# Side-chain changes in a minibinder against a DUF2815 domain-containing protein

The target was a DUF2815 domain-containing protein.

Target sequence: MPSNTYTIKNAKLLFRNFAGVQDRFGNSARTFCVIIPDDAVEDFQQEGFNIKTLKPRDETEEPLPFIKVKVNFGGRPPKLVSILGKTRTLLNEQTVGALDFADLERADIAIRPYHGRTRAGVEFCSAYLDKGFFTIVEDELEAMYAEEEDDEEVPF

Starting binder: NTKKMLKKVYKKLKKFIKKGDVKSFKKVLAKKEKFFKKLGASAFRKYQKIAAYLSLKMPAKAQ

The two are predicted to dock like this:
């Protein structure tokens, strides 16, 4: 049976680890976190995703719901595309890590649920990245580093 | 100063992208990563952003 996919347009990403850099506990899974739009929270809850929130410091502030998303290149790898101006490039396991430090103008992603059960019988739902289109900011870096600047103190 | 060094690395890496010289590109990336890491966290973050951007500009099939 095909499972649902969940699309988030203009997603806000947190704690990016597309490279799968090992943490202090030896875990090297490729992951990131994504903010869930308010109007999608109920649907994500009904699917069973493990939605986390930050405690608000001010009772008038809205909590920021998010989920952890896994990036797995085994089996059916995700379709991941970087967009640099008019150029589109497929990302693979060797290149996807560049997303960790790139300036993202826009990220549009599709998430697929995986439903499982722990040894203790607790049901869970994990989020896996199915598709991603990542628009990269170019103008700032080109302006800062591409132009030859006058060094002003050139001896004659 | 750090900005001049980042500009030099940026231009050098773009040259390798234009040539399609993936081997030289990766070699310089690794060498400069070590160099800027020693300069400090601020310089290293600026280098990482440059490295990420230019790595994304390199054609995927050439990598």
């Amino acid at each position: 049976m095909p499972s649902n996919t969940y699309t988030i347009k203009n997603a806000k990403l947190l704690f990016r680890n597309f490279a799968g850099v090992q943490d202090r506990f030896g875990n090297s899974a490729r992951t990131f976190c994504v903010i869930i739009p308010d109007d999608a929270v109920e649907d994500f809850q009904q699917e069973g995703f493990n939605i986390k929130t930050l405690k608000p410091r001010d009772e008038t502030e809205e909590p920021l719901p998010f989920i952890k998303v896994k990036v797995n290149f085994g089996g059916r790898p995700p379709k991941l595309v970087s967009i640099l101006g008019k150029t589109r490039t497929l990302l693979n396991e060797q290149t996807v890590g560049a997303l960790d430090f790139a300036d993202l103008e826009r990220a549009d992603i599709a998430i697929r649920p995986y439903h499982g059960r722990t040894r203790a019988g607790v049901e869970f739902c994990s989020a896996y990245l199915d598709k991603g289109f990542f628009t990269i900011v170019e103008d700032e870096l080109e302006a800062m580093y591409a132009e030859e600047e006058d060094d002003e103190e050139v001896p004659f | 100063n750090t900005k001049k060094m980042l500009k030099k690395v940026y231009k050098k890496l773009k040259k390798f992208i234009k040539k399609g010289d993936v081997k030289s590109f990766k070699k310089v990336l690794a060498k400069k990563e070590k160099f800027f890491k020693k300069l400090g966290a601020s310089a290293f973050r600026k280098y990482q952003k440059i490295a990420a951007y230019l790595s994304l500009k390199m054609p995927a099939k050439a990598q």

All structures and binding effects described here were predicted by computation, and none was measured.

## Design 1: Lys4→Arg

Relative to the starting binder, which served as the baseline, Lys4→Arg did not appreciably alter the predicted association with the target. Position 4, in the binder's first helix, made no lasting target contact with either positively charged side chain. The change was not kept.

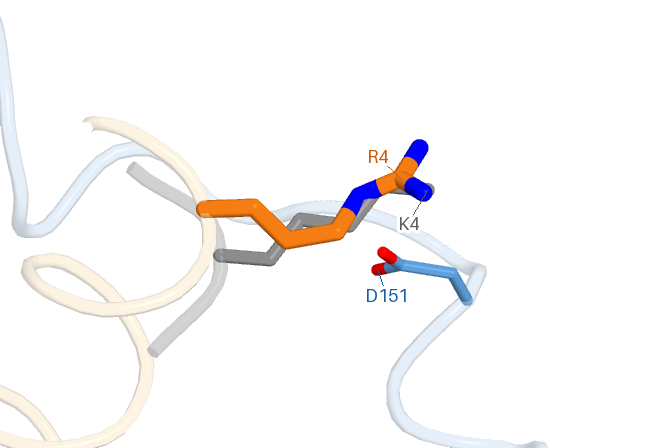
Lys4→Arg with target Asp151, showing the old side chain in gray, the new one in orange and the target residue in blue. Throughout, dashed lines are the polar contacts of just the one model drawn; the text counts only contacts that most of the models share.

## Design 2: Lys3→Ile

When Lys3→Ile was introduced, predicted binding stayed about the same. The lysine, also in the first helix, had only grazed target Met144, and the shorter, nonpolar isoleucine found no regular partner. The baseline was unchanged.

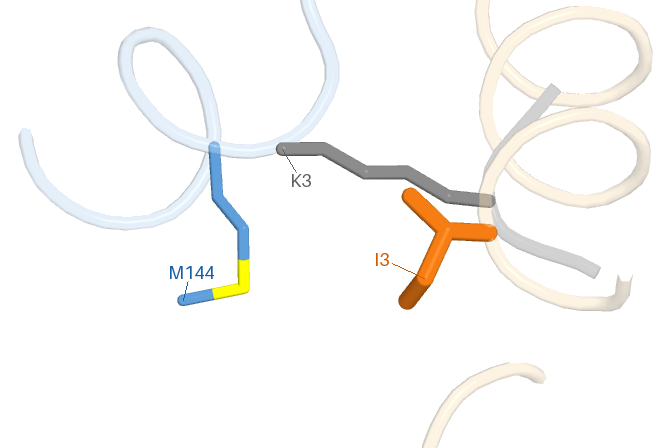
Lys3→Ile with target Met144.

## Design 3: Lys46→Asn and Met58→Ala

With Lys46→Asn and Met58→Ala in its third helix, the binder was predicted to bind far less tightly. Residue 46 brushed target Tyr145 before and after, and residue 58 had no stable target contact in either form. However, binder Leu56 and Lys57 both lost their packing against target Leu84. The harm may therefore have been indirect, but it could not be assigned to either change alone. Both were discarded.

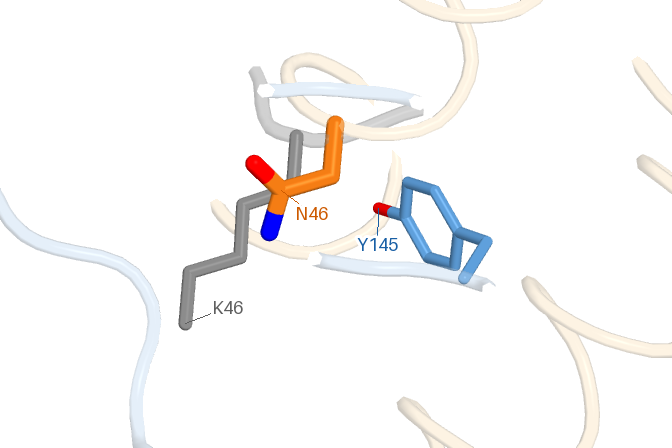
Lys46→Asn with target Tyr145.

## Design 4: Tyr10→Leu

The model estimated that Tyr10→Leu greatly diminished binding. From the first helix, the tyrosine had hydrogen-bonded to target Glu142 and packed against target Tyr145 and Ala146. With leucine, the binder could not be placed reliably on the target. Leucine lacks both the hydroxyl and the flat ring, which suggested that hydrophobicity alone was insufficient here. Tyr10 stayed.

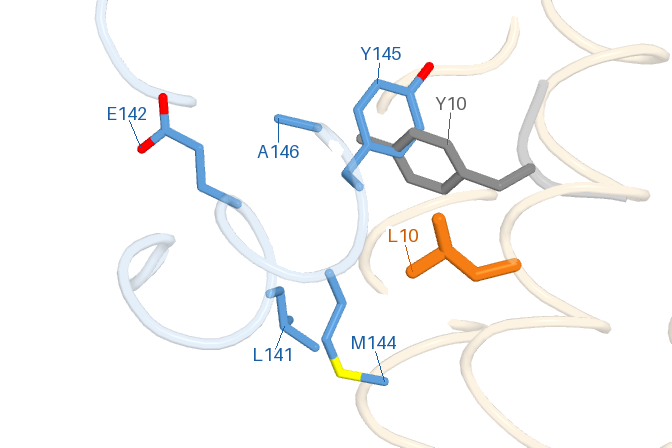
Tyr10→Leu with target Leu141, Glu142, Met144, Tyr145 and Ala146.

## Design 5: Tyr53→Asn and Ser55→Trp

The design carrying Tyr53→Asn and Ser55→Trp was dropped, as its computed binding was far worse. In the third helix, Tyr53 had rested against target Leu84, Glu138 and Leu141 and hydrogen-bonded to target Glu138 and Glu142, whereas Ser55 scarcely reached target Ala98. The altered binder had no convincing binding mode. Asparagine was probably too short to replace the tyrosine, although the bulky tryptophan may also have interfered.

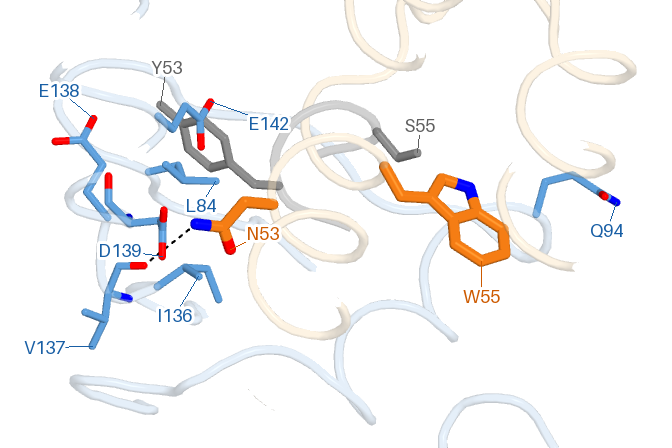
Tyr53→Asn and Ser55→Trp with target residues including Leu84, Glu138 and Glu142.

## Design 6: Lys14→Arg and Ala52→Trp

For Lys14→Arg with Ala52→Trp, the model expected binding to fall sharply. Lys14, in the first helix, had formed a salt bridge with target Glu142, while Ala52, in the third, nestled among target Ala98, Phe101 and Ala102. No dependable complex emerged after the changes. Since arginine preserves the charge, crowding by tryptophan seemed the likelier cause, but the effects were not separated. Neither change was retained.

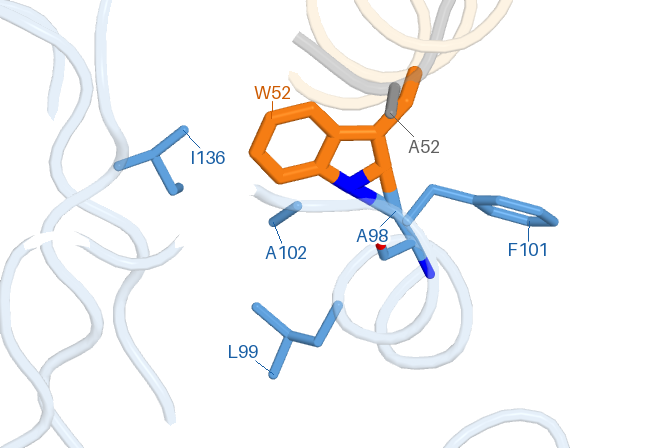
Ala52→Trp with target Ala98, Leu99, Phe101, Ala102 and Ile136.

## Design 7: Lys7→Tyr

Relative to the baseline, Lys7→Tyr severely weakened the predicted association. This first-helix lysine had lain against target Tyr145 and Glu149, and its replacement left the binder's placement uncertain. A flexible chain with a positive tip plausibly suited this acidic stretch of the target better than a rigid, neutral ring. The lysine was kept.

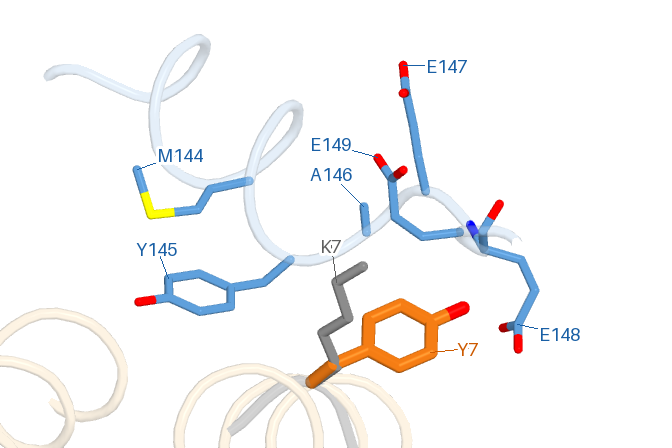
Lys7→Tyr, laid onto the earlier design's pose, with target residues Met144 through Glu149.

## Design 8: Ile17→Val and Lys49→Arg

When Ile17→Val and Lys49→Arg were introduced, predicted binding improved. Position 17, in the first helix, had no persistent target contact with either side chain. In the third helix, Lys49 had packed against target Leu141, whereas Arg49 formed salt bridges with target Asp103 and Glu140.

Arginine reaches farther than lysine, and its broad guanidinium group can engage neighbouring carboxylates simultaneously. This was a plausible source of the gain, although neither change was tested alone. Both were carried forward as the new baseline.

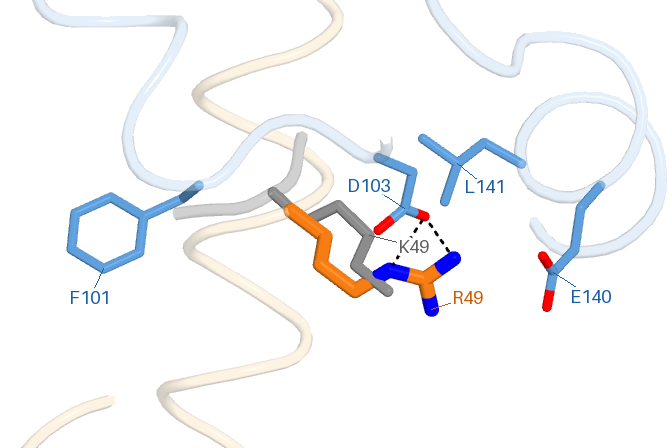
Lys49→Arg with target Phe101, Asp103, Glu140 and Leu141.

## Design 9: Lys4→Arg

With Lys4→Arg added to the new baseline, the modelled binder appeared to bind about as tightly. As before, neither side chain engaged the target consistently, and the change was left out.

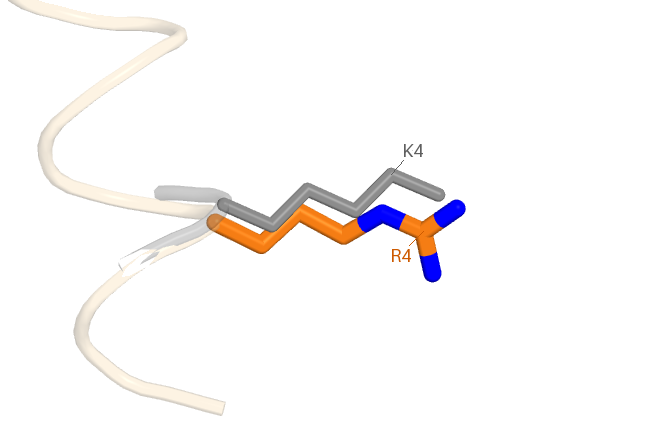
Lys4→Arg, with no target residue close enough to be drawn.

## Design 10: Tyr10→Asn and Gln63→Glu

The model estimated that Tyr10→Asn together with Gln63→Glu greatly reduced binding. Asn10 merely skimmed target Tyr145, without the tyrosine's hydrogen bond to target Glu142 or its packing. At the binder's C-terminus, Glu63 gave up the glutamine's faint contact with target Thr95.

The binder also shifted. Its Ile50 gained packing against target Met144, and its Leu56 a backbone hydrogen bond with target Thr89. In exchange, binder Leu6 left target Tyr145, Arg49 lost its salt bridge to target Asp103, and Tyr53 lost its hydrogen bond to target Glu142. Design 4 made removal of Tyr10 the stronger suspect, though an added negative charge near an acidic target could have contributed. Both changes were rejected.

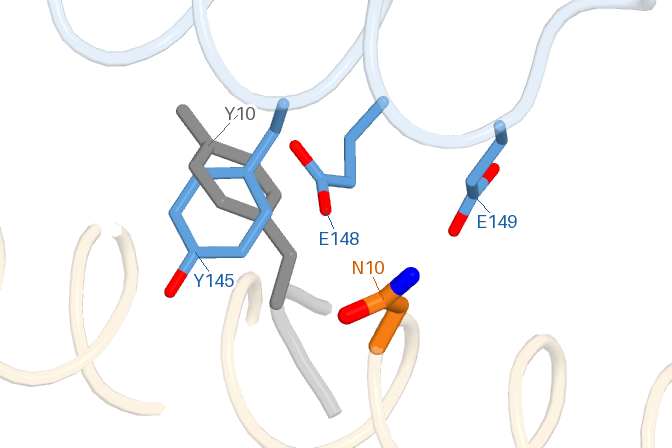
Tyr10→Asn, with the old binder laid onto the new pose, alongside target Tyr145, Glu148 and Glu149.

## Design 11: Leu56→Tyr

The Leu56→Tyr design was set aside, with much poorer predicted binding. From the third helix, the leucine had occupied a hydrophobic patch formed by target Leu84, Ala98, Leu99 and Ile136. Tyrosine yielded no trustworthy arrangement of the complex. Its longer ring and polar hydroxyl were probably hard to accommodate among these aliphatic side chains.

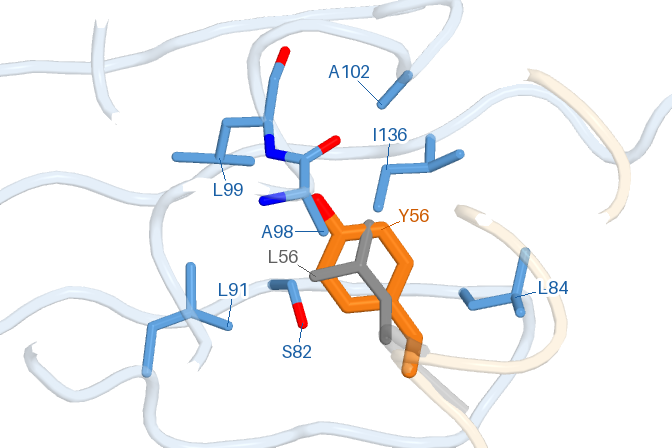
Leu56→Tyr with target residues including Leu84, Leu91, Ala98, Leu99 and Ile136.

## Design 12: Phe35→Ser

For Phe35→Ser, the model expected binding to hold roughly level. Position 35, in the second helix, made no sustained target contact before or after, which may explain why so large a chemical difference mattered so little. The baseline kept its phenylalanine.

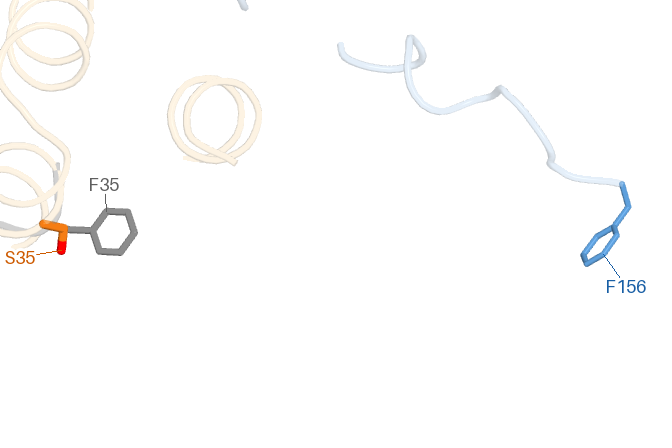
Phe35→Ser with target Phe156.

## Design 13: Pro59→Ala

Relative to the baseline, Pro59→Ala strengthened the predicted association. The proline, late in the third helix, had no regular target partner, whereas alanine packed against target Thr95. Binder Ala60 and Gln63 also settled against target Thr89, and binder Leu56 exchanged target Leu84 for Leu91.

Proline lacks the amide hydrogen needed for helical hydrogen bonding, so its removal probably let the end of the helix lie more closely along the target. The change joined Val17 and Arg49 in the baseline.

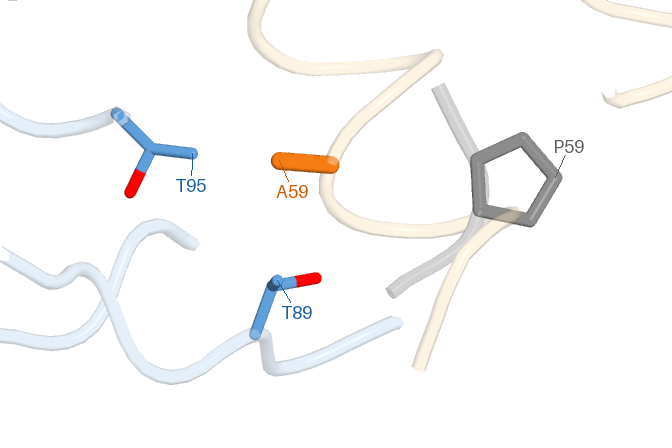
Pro59→Ala, with the old binder laid onto the new pose, alongside target Thr89 and Thr95.

## Design 14: Lys3→Leu

When Lys3→Leu was introduced, computed binding remained much the same. Leucine packed against target Tyr145, whereas lysine had only brushed target Met144. The added contact near the binder's N-terminus brought no evident benefit, and the change was not adopted.

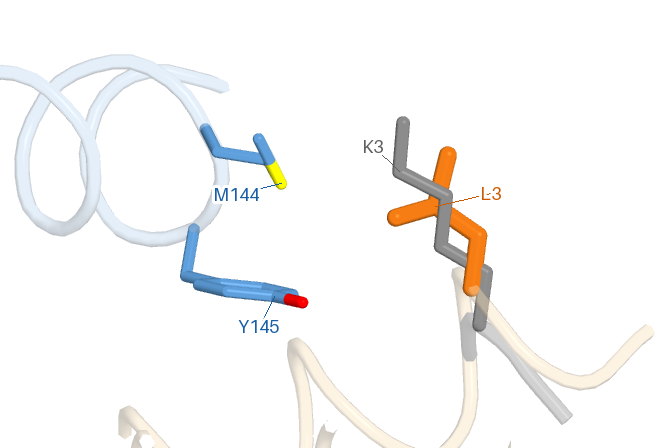
Lys3→Leu with target Met144 and Tyr145.

## Design 15: Lys4→Arg and Lys61→Ala

With Lys4→Arg and Lys61→Ala, the binder was predicted to bind about as tightly as the baseline. Neither position 4 nor position 61, at the end of the third helix, held a target contact before or after. Both lysines stayed.

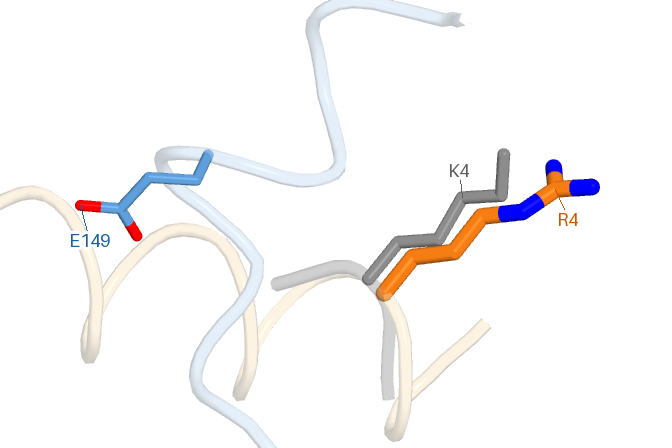
Lys4→Arg with target Glu149.

## Design 16: Lys11→Thr and Ala52→Val

The model estimated that Lys11→Thr with Ala52→Val sharply diminished binding. Lys11, in the first helix, had made only glancing contact with target Glu147, while Ala52 fitted against target Ala98, Phe101 and Ala102. The altered binder could not be positioned with confidence. Taken with Design 6, this suggested that even valine was too bulky at position 52, though both designs carried a second change. Neither change was kept.

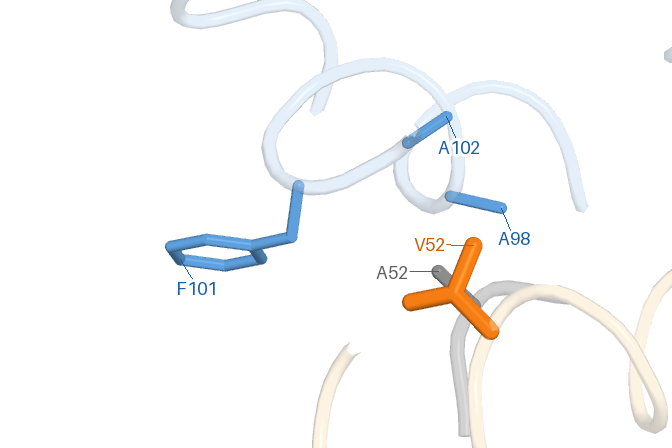
Ala52→Val with target Ala98, Phe101 and Ala102.

## The final design: Ile17→Val, Lys49→Arg and Pro59→Ala

Design 13 was the best overall. It was predicted to bind far better than the starting binder, and its interface was modelled with confidence.

Final binder: NTKKMLKKVYKKLKKFVKKGDVKSFKKVLAKKEKFFKKLGASAFRKYQRIAAYLSLKMAAKAQ

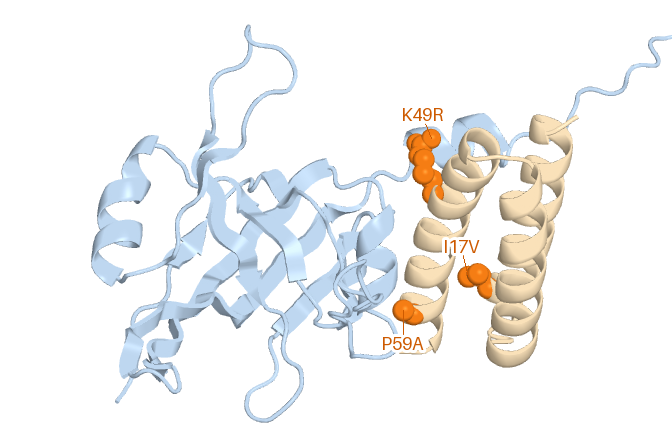
The whole final complex, with the target in pale blue, the binder in pale orange and side chains that differ from the start as orange spheres.

## What the target wanted from a binder

The predictions favored nonpolar packing bordered by positive charges. On the binder's first helix, they favored tyrosine at position 10, pairing its ring with target Tyr145 and its hydroxyl with target Glu142. Binder Leu6, Lys7 and third-helix Ile50 also gathered around that target tyrosine, while binder Lys14 bridged to the glutamate.

Along the third helix, the preferred binder offered a small alanine at 52, a hydrogen-bonding tyrosine at 53 and an aliphatic leucine at 56. Its Arg49 met target Asp103 and Glu140, and its Lys57 met target Glu138. Alanine was favored over proline at 59, with the binder's tail lying against target Thr89, Leu90 and Thr95.

The predictions argued against replacing binder Tyr10 with a smaller residue or putting tyrosine at 7 or 56. Less directly, paired changes warned against enlarging Ala52, shortening Tyr53 or combining Asn46 with Ala58. The changes tried at binder positions 3, 4, 35 and 61 made little difference to predicted binding.